# A nanobody against an HD domain protein

The starting design was a nanobody (VHH) of 120 residues, modelled against an HD domain-containing protein from Chloroflexota. All structures and binding outcomes here are computer predictions, not measurements.

Target sequence: MLNETANKQPSDGSEANQNNQTRANASVTLNGYRLVTVDDLKRDPEVTAILQATNATMKQLGYTEHGQRHAGLVGNIAQNVLEHLGYDQRTYQLANIAGYLHDIGNVIHRQNHALSGALMAWEILKRMNMAPQECVLVMNAIGNHEEERGTATNAVSAAVIIADKADVHRSRVQNPRMEDFDIHDRVNYAAKRSFVRVRPEEKIIALELEIDTYYAAVIEYFEIFLSRMTMMRQACEFLGCKYQLIINDTQFA

Starting nanobody, numbered sequentially rather than by an antibody scheme: QVKLQQSGGGLVQPGGSLRLSCAASESIPNRNLMGWYRQAPGNQRELVATIPSWGMTYYADSVKGRFTISRDNAKNTVYLQMNNLEPGDTAVYYCNLLIALNEERRERYWGQGTQVTVSS

Here is the predicted structure of the unmutated complex.
Amino acid sequence: MLNETANKQPSDGSEANQNNQTRANASVTLNGYRLVTVDDLKRDPEVTAILQATNATMKQLGYTEHGQRHAGLVGNIAQNVLEHLGYDQRTYQLANIAGYLHDIGNVIHRQNHALSGALMAWEILKRMNMAPQECVLVMNAIGNHEEERGTATNAVSAAVIIADKADVHRSRVQNPRMEDFDIHDRVNYAAKRSFVRVRPEEKIIALELEIDTYYAAVIEYFEIFLSRMTMMRQACEFLGCKYQLIINDTQFA
Amino acid sequence: QVKLQQSGGGLVQPGGSLRLSCAASESIPNRNLMGWYRQAPGNQRELVATIPSWGMTYYADSVKGRFTISRDNAKNTVYLQMNNLEPGDTAVYYCNLLIALNEERRERYWGQGTQVTVSS
Repeated sequence: MLNETANKQPSDGSEANQNNQTRANASVTLNGYRLVTVDDLKRDPEVTAILQATNATMKQLGYTEHGQRHAGLVGNIAQNVLEHLGYDQRTYQLANIAGYLHDIGNVIHRQNHALSGALMAWEILKRMNMAPQECVLVMNAIGNHEEERGTATNAVSAAVIIADKADVHRSRVQNPRMEDFDIHDRVNYAAKRSFVRVRPEEKIIALELEIDTYYAAVIEYFEIFLSRMTMMRQACEFLGCKYQLIINDTQFA
Repeated sequence: QVKLQQSGGGLVQPGGSLRLSCAASESIPNRNLMGWYRQAPGNQRELVATIPSWGMTYYADSVKGRFTISRDNAKNTVYLQMNNLEPGDTAVYYCNLLIALNEERRERYWGQGTQVTVSS
């Protein structure tokens, strides 16, 4: 089993030499492979097309937003969690990549989208000439992010789970008519702020929510997000951290 | 299929106490929320209290400080201790179990109901 620092490459003097290169050489090769970044994915027309189609499909099926905003946010939160916990730069860059790609399987079908997305990510990252060890790390994190089948298997996987399960916000509501809101629409619409706070000295990862109770009661949040909050807590424990859930300044976990 | 068996309830004077129990017929997955609802004649069923497998208990404002929910996970049982009962607490009390399979799929189970009557 890989530990949470698995796939970390040793630091040496070659990193200083890389810093002297121009931005045009940002794709630094390592043993014939590229150090792929999330910015490379954001510029890739295939990834863009997949994420746009993913959101269109989810909207048609009545699900919340699953487009580039969600993908980018999950990537950034996953990176920030590991960065604040002191993981090396390449590891938290891979968490950003995995977070950005985590939902691409929804373009095929909602069911099993973690597994299909993991395979799609493998093909995309291989096309970009990412090192195989890094590709499998990203593939593993994506494949294990669903509540029914996945669990944290390493630090990147845990970070993606935490980041993904934290995204509840009114901007995710795609239904244009409030009179047609279901409970998921009302709970997301009620969420004015969702923030992941890492306190590394205390080993705490907190999800801070501001819920407008005019639109949804706090209990309705628990009912529809019970599965995601349980999985988020388990991922925090994997990283050696306590999970805290704070809703409207009251601690619930 | 999970079945919920309730016990307790009955007639009590104002200021009295009762304890309700509700046992699930089988082990419950850890992604669950157990709780109590009540329904008085002519009213909608309303939440009384819930207790998740993780996190804090939640109480309706009308029962805070008087009722206490607790659970014994080894026995798959949830309890409601009702103190300082008032005539407005008269209702049929229903045990509830919510199991979250994932974000889209939840299964909800109800107990058979137990009458609580508070009268002098």

The nanobody lay across a helical stretch of the target, from I219 to R233. CDR1 met the target's S227 and T230, while CDR2 covered its L226 and M229 and reached strand residues F252 and A253. CDR3 extended to the target's Y63, R110 and E148 in nearby loops, and the binder's Y37 and R108 both engaged target E223. Each variant was built on the baseline, the best design so far, and compared with it.

## The helical face

The first change was A100D, in CDR3, where the alanine had rested against the target's L226 and S227. It was predicted to be strongly deleterious, and the starting design remained the baseline. No reliable pose emerged, so one can only infer that these surroundings accommodated a larger, charged group poorly.

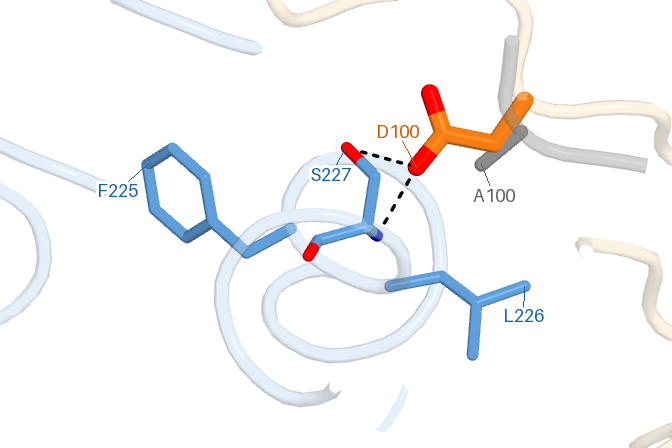
A100D beside target L226 and S227, with the old side chain gray, the new one orange and target residues blue. Throughout, dashed lines are the polar contacts of just the one model drawn; only those that persist from model to model count as bonds in the text.

Next came R31L+Y58L+N102S. In CDR1, R31 had hydrogen-bonded to target S227 and the E147 backbone and touched T230. Y58 in CDR2 had lain against target I219, and N102 in CDR3 had hydrogen-bonded to target E148. Predicted affinity increased, and this became the baseline. L31 kept contact with S227 and T230, L58 reached the target's F222 and F252 as well as I219, and S102 only grazed E148. Broader nonpolar contact may have outweighed the lost hydrogen bonds, though no single change can be credited.

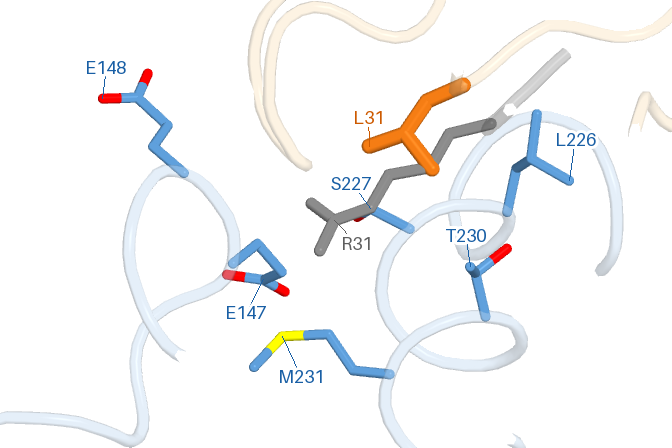
R31L near target E147, S227 and T230.

L31F+L33F enlarged two CDR1 leucines, the first lying against target S227 and T230, the second against F222 and L226. The pair was computed to be highly unfavorable and was dropped. The model could not place the binder with confidence; perhaps there was too little room for one or both rings.

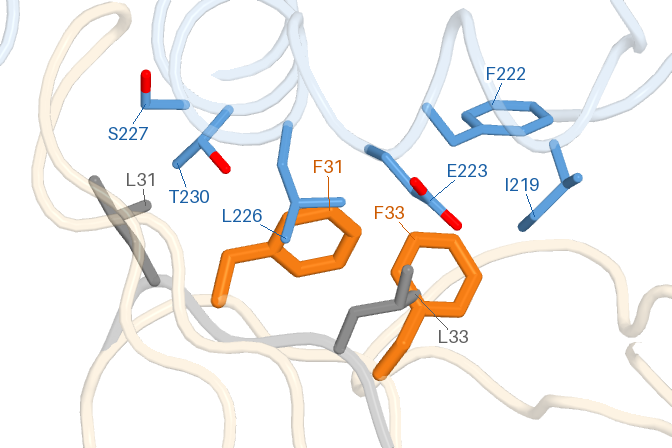
L31F+L33F near target F222, L226, S227 and T230.

## CDR2 and its neighbors

M56I replaced a CDR2 methionine that touched the target's F222, M229, L245, F252 and A253. The change was predicted to be neutral, so methionine stayed. I56 contacted only F252, but formed a backbone-to-backbone hydrogen bond with it, which may have offset the shorter reach.

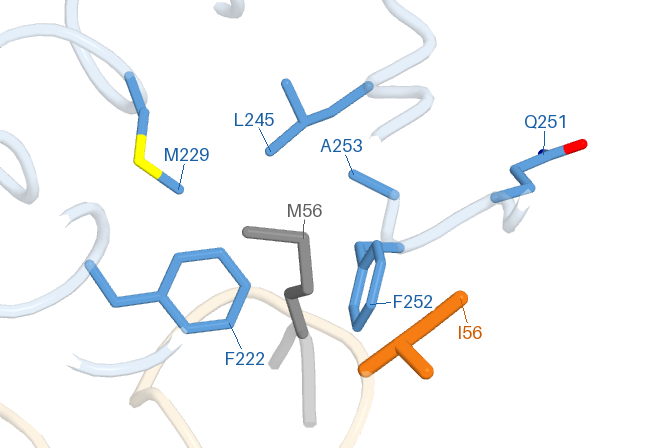
M56I among target F222, M229, L245 and F252.

N32L+M56K+E104F altered all three CDRs. N32 had only brushed target L226, M56 had filled the nonpolar patch around target F252, and E104 had touched target Y63 and formed a salt bridge with R110. Predicted affinity fell sharply, and the baseline stood. No dependable pose was found. Burying a lysine among nonpolar side chains is one plausible cost, but the other changes could have contributed.

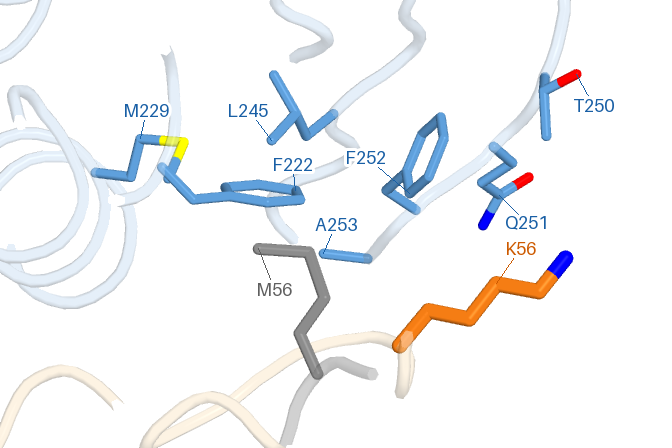
M56K near target F222, L245 and F252.

In L31R+L33P+A100S, the original arginine replaced the leucine beside target S227 and T230. L33 had contacted target F222 and L226, and A100 had also touched L226. This variant was predicted to be very harmful and was set aside. Its pose was uncertain. Since the starting design had accommodated R31, suspicion falls more on the other changes, particularly proline, which removes a backbone NH and restricts the chain.

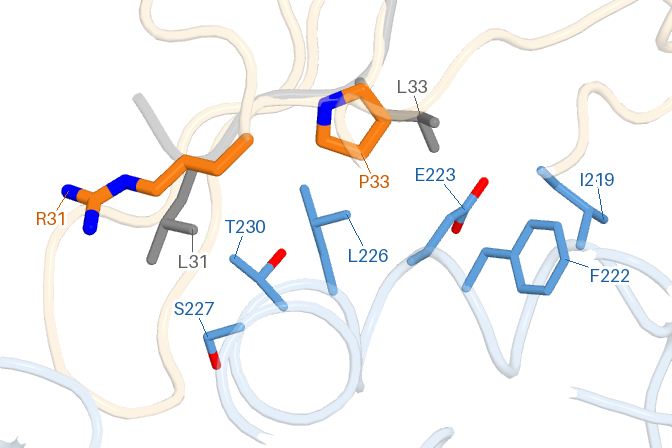
L31R+L33P laid onto the baseline pose, near target F222, L226, S227 and T230.

W54E exchanged a large CDR2 aromatic for an acid. The tryptophan had covered the target's L226, M229, T230 and R233 and hydrogen-bonded to T230. The change was predicted to be beneficial and was carried forward. E54 kept a hydrogen bond to T230 and formed a salt bridge with R233, while the binder's M56 regained its backbone bond to target F252. Charge pairing probably compensated for the smaller nonpolar surface.

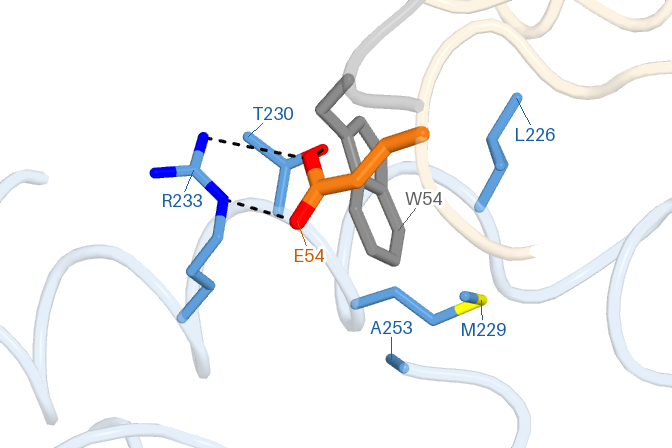
W54E near target M229, T230 and R233.

N32M+L33P+E104R followed. N32 had scarcely met target L226, L33 had lain against target F222, E223 and L226, and E104 had touched target Y63 and paired with R110. The computed effect was strongly unfavorable, leaving the baseline unchanged. Without a trustworthy pose the cause stayed open: proline could have distorted CDR1, and the new arginine could have been repelled by target R110.

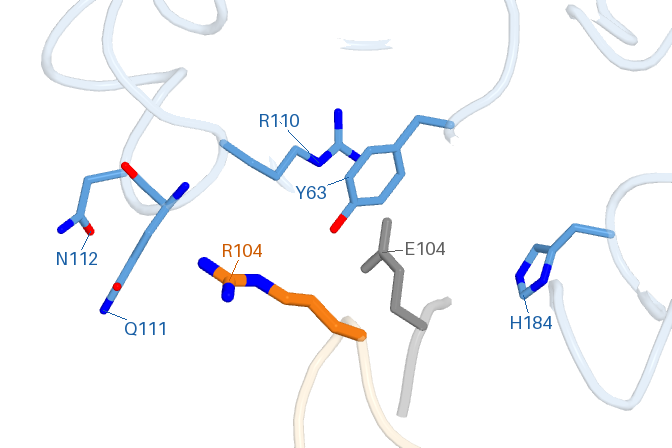
E104R laid onto the baseline pose, near target Y63, R110 and H184.

L33T+L58I+E104L changed the same L33 and E104, along with L58, which sat against the target's I219, F222 and F252. Predicted affinity decreased greatly, and none of the changes was kept. Again no convincing pose formed. Threonine and isoleucine branch close to the backbone and may have fitted the leucine sites poorly, but their effects could not be separated from that of E104L.

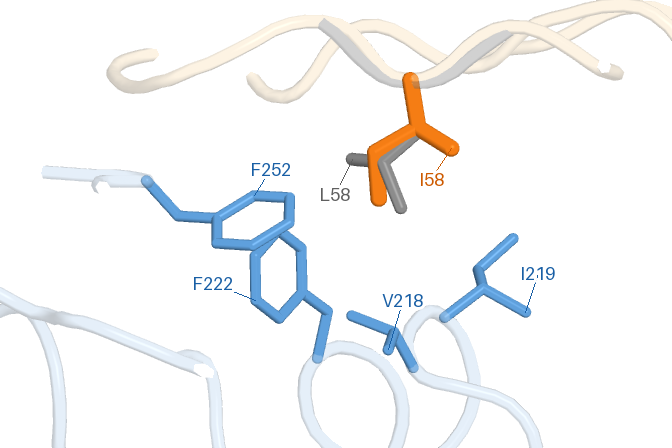
L58I laid onto the baseline pose, near target I219, F222 and F252.

P52I+E54W replaced a CDR2 proline that touched target F222 and put tryptophan back where glutamate had bonded to target T230 and R233. The combination was predicted to be helpful and became the baseline. I52 reached both F222 and L226 on the target, while W54 covered M229, T230 and R233 and hydrogen-bonded to T230. This design differed only by P52I from the one that W54E had already surpassed. The gain therefore points to isoleucine, probably through fuller nonpolar contact with the helix.

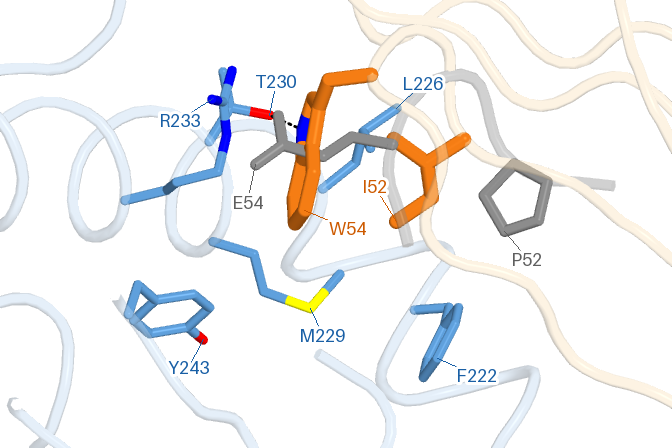
P52I+E54W near target F222, L226, T230 and R233.

## CDR1 and CDR2 along the helix

N32I altered the CDR1 asparagine that had made only glancing contact with target L226. It was predicted to be severely deleterious and was discarded. I32 did settle against L226, but the binder's L31 lost target S227 and T230, and its L33 lost F222. The added contact seems to have come at the cost of shifting the loop.

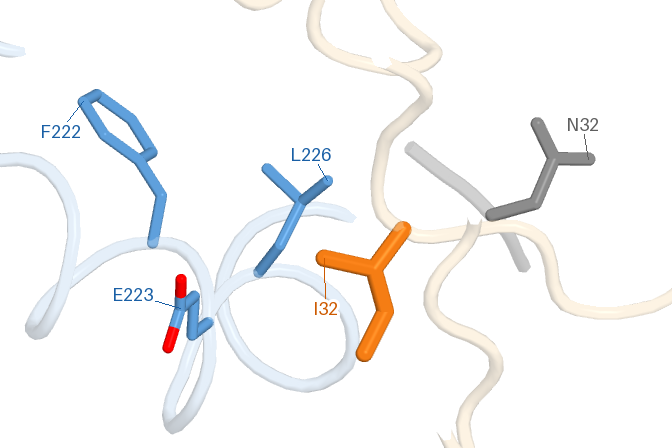
N32I near target F222, E223 and L226.

In I52R+L58V+L101F, I52 had contacted target F222 and L226, and L58 had contacted target V218, I219, F222 and F252. L101, in CDR3, had just skimmed target E148. Predicted affinity dropped steeply, so the baseline held. The model gave no clear placement. Arginine on a nonpolar surface and the shorter reach of valine are both possible explanations.

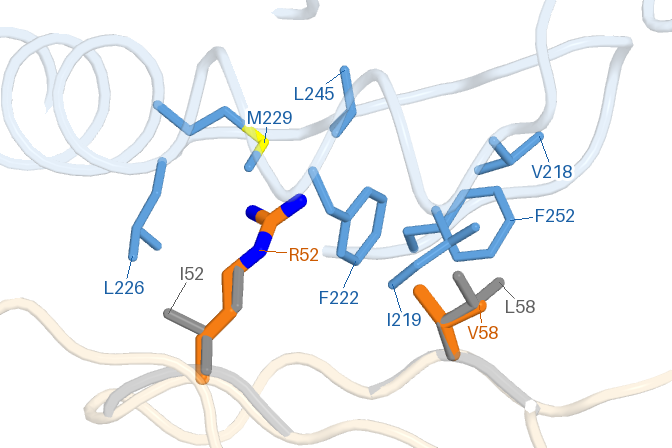
I52R+L58V laid onto the baseline pose, near target I219, F222, L226 and F252.

## CDR3 and the surrounding contacts

E104D shortened the acid that touched target Y63 and formed a salt bridge with R110. The change was predicted to be harmless but brought no gain, and glutamate stayed. D104 lost the salt bridge and hardly reached Y63, suggesting that the bridge contributed little.

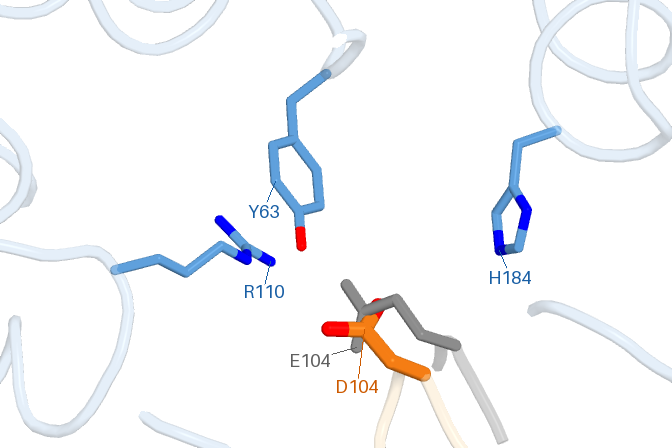
E104D near target Y63, R110 and H184.

I52D+E103D+R106S combined one CDR2 change with two in CDR3. I52 had lain against target F222 and L226. E103 had paired with target R228, bonded through its backbone to H184 and sat near the like-charged E147. R106 had lightly touched target H184, E223 and I224. The variant was computed to be much less favorable and was not kept. D52 made only faint contact with L226 and R233, and S106 made no lasting contact. D103 retained the R228 bridge and bonded to target S227, while the binder's W54 lost target M229 and its bond to T230. Weakened CDR2 packing is a likely contributor.

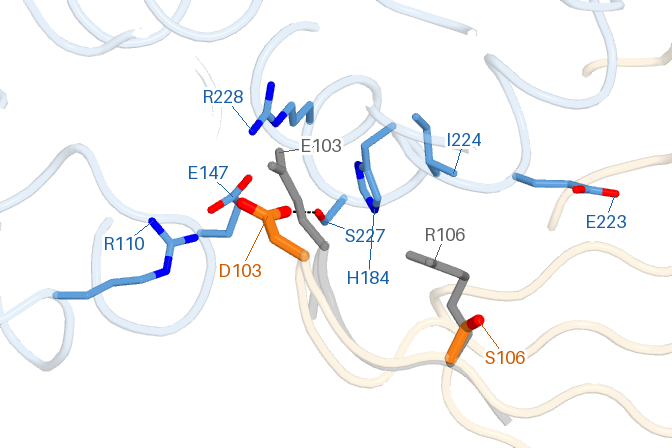
E103D+R106S near target E147, H184, I224 and R228.

Then came M56I+A100D+E104F. M56 had touched target F222, L245, F252 and A253, A100 had touched target L226, and E104 had contacted target Y63 and R110. Predicted affinity increased, making this the baseline. I56 retained F222, F252 and A253, D100 hydrogen-bonded to the target's S227 backbone, and F104 lay against target Y63 and H184. The binder's R106 also gained hydrogen bonds to the backbone of target E223 and I224. Because A100D alone had been predicted to be very harmful in the starting design, its effect apparently depended on its surroundings. CDR3 may have settled differently here, but no change can take sole credit.

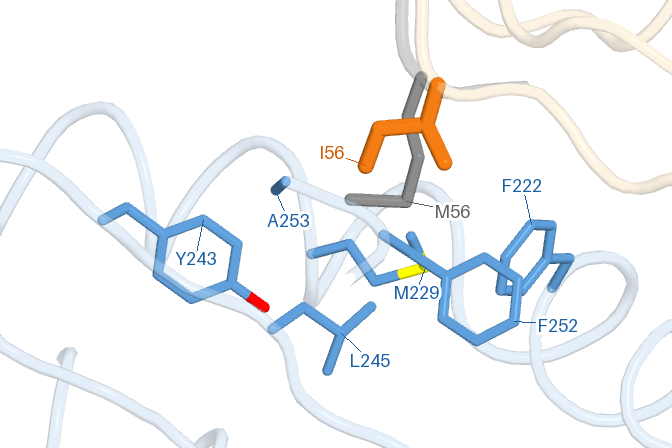
M56I near target F222, F252 and A253.

F104Y added a hydroxyl to the ring resting on target Y63 and H184. The predicted effect was neutral, and phenylalanine was retained. Y104 made the same contacts, so the hydroxyl apparently added little.

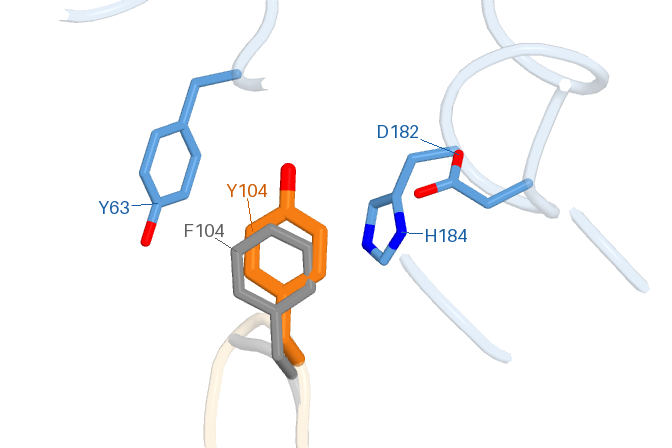
F104Y near target Y63, D182 and H184.

## The whole interface

The best design carried R31L+P52I+M56I+Y58L+A100D+N102S+E104F. It was predicted to bind far more strongly than the start, with a confidently modelled interface.

Final nanobody: QVKLQQSGGGLVQPGGSLRLSCAASESIPNLNLMGWYRQAPGNQRELVATIISWGITLYADSVKGRFTISRDNAKNTVYLQMNNLEPGDTAVYYCNLLIDLSEFRRERYWGQGTQVTVSS

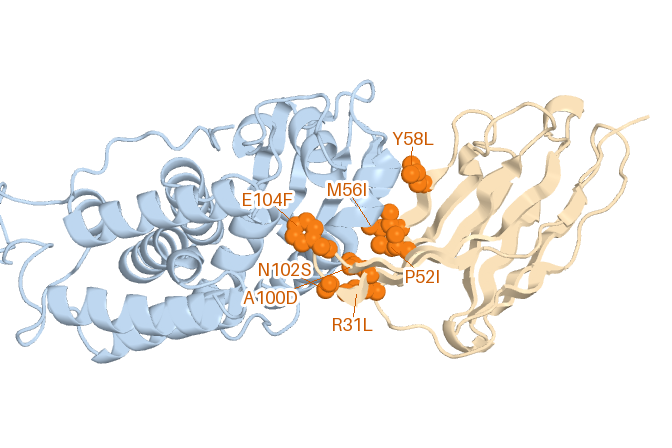
The final complex, with the target pale blue, the binder pale orange and side chains that differ from the start as orange spheres.

The predictions favor nonpolar coverage of the target's I219, F222, L226 and F252. The binder supplied it with leucine at 31, 33 and 58, isoleucine at 52, and methionine or isoleucine at 56. Binder position 54, facing target T230 and R233, accepted tryptophan or glutamate, both hydrogen-bonding to T230.

In CDR3, they favor a design with phenylalanine or tyrosine at 104 against target Y63 and H184, accompanied by polar contacts: binder D100 and R106 to the helix backbone, E103 to target R110, and R108 to target E223. D100 was accommodated only alongside other changes.

The predictions argue against isoleucine at binder position 32 and, less directly, against other nonpolar replacements there, replacing L33, or putting a charge at 52 or 56. Those latter warnings come from combined changes, so the individual causes remain uncertain.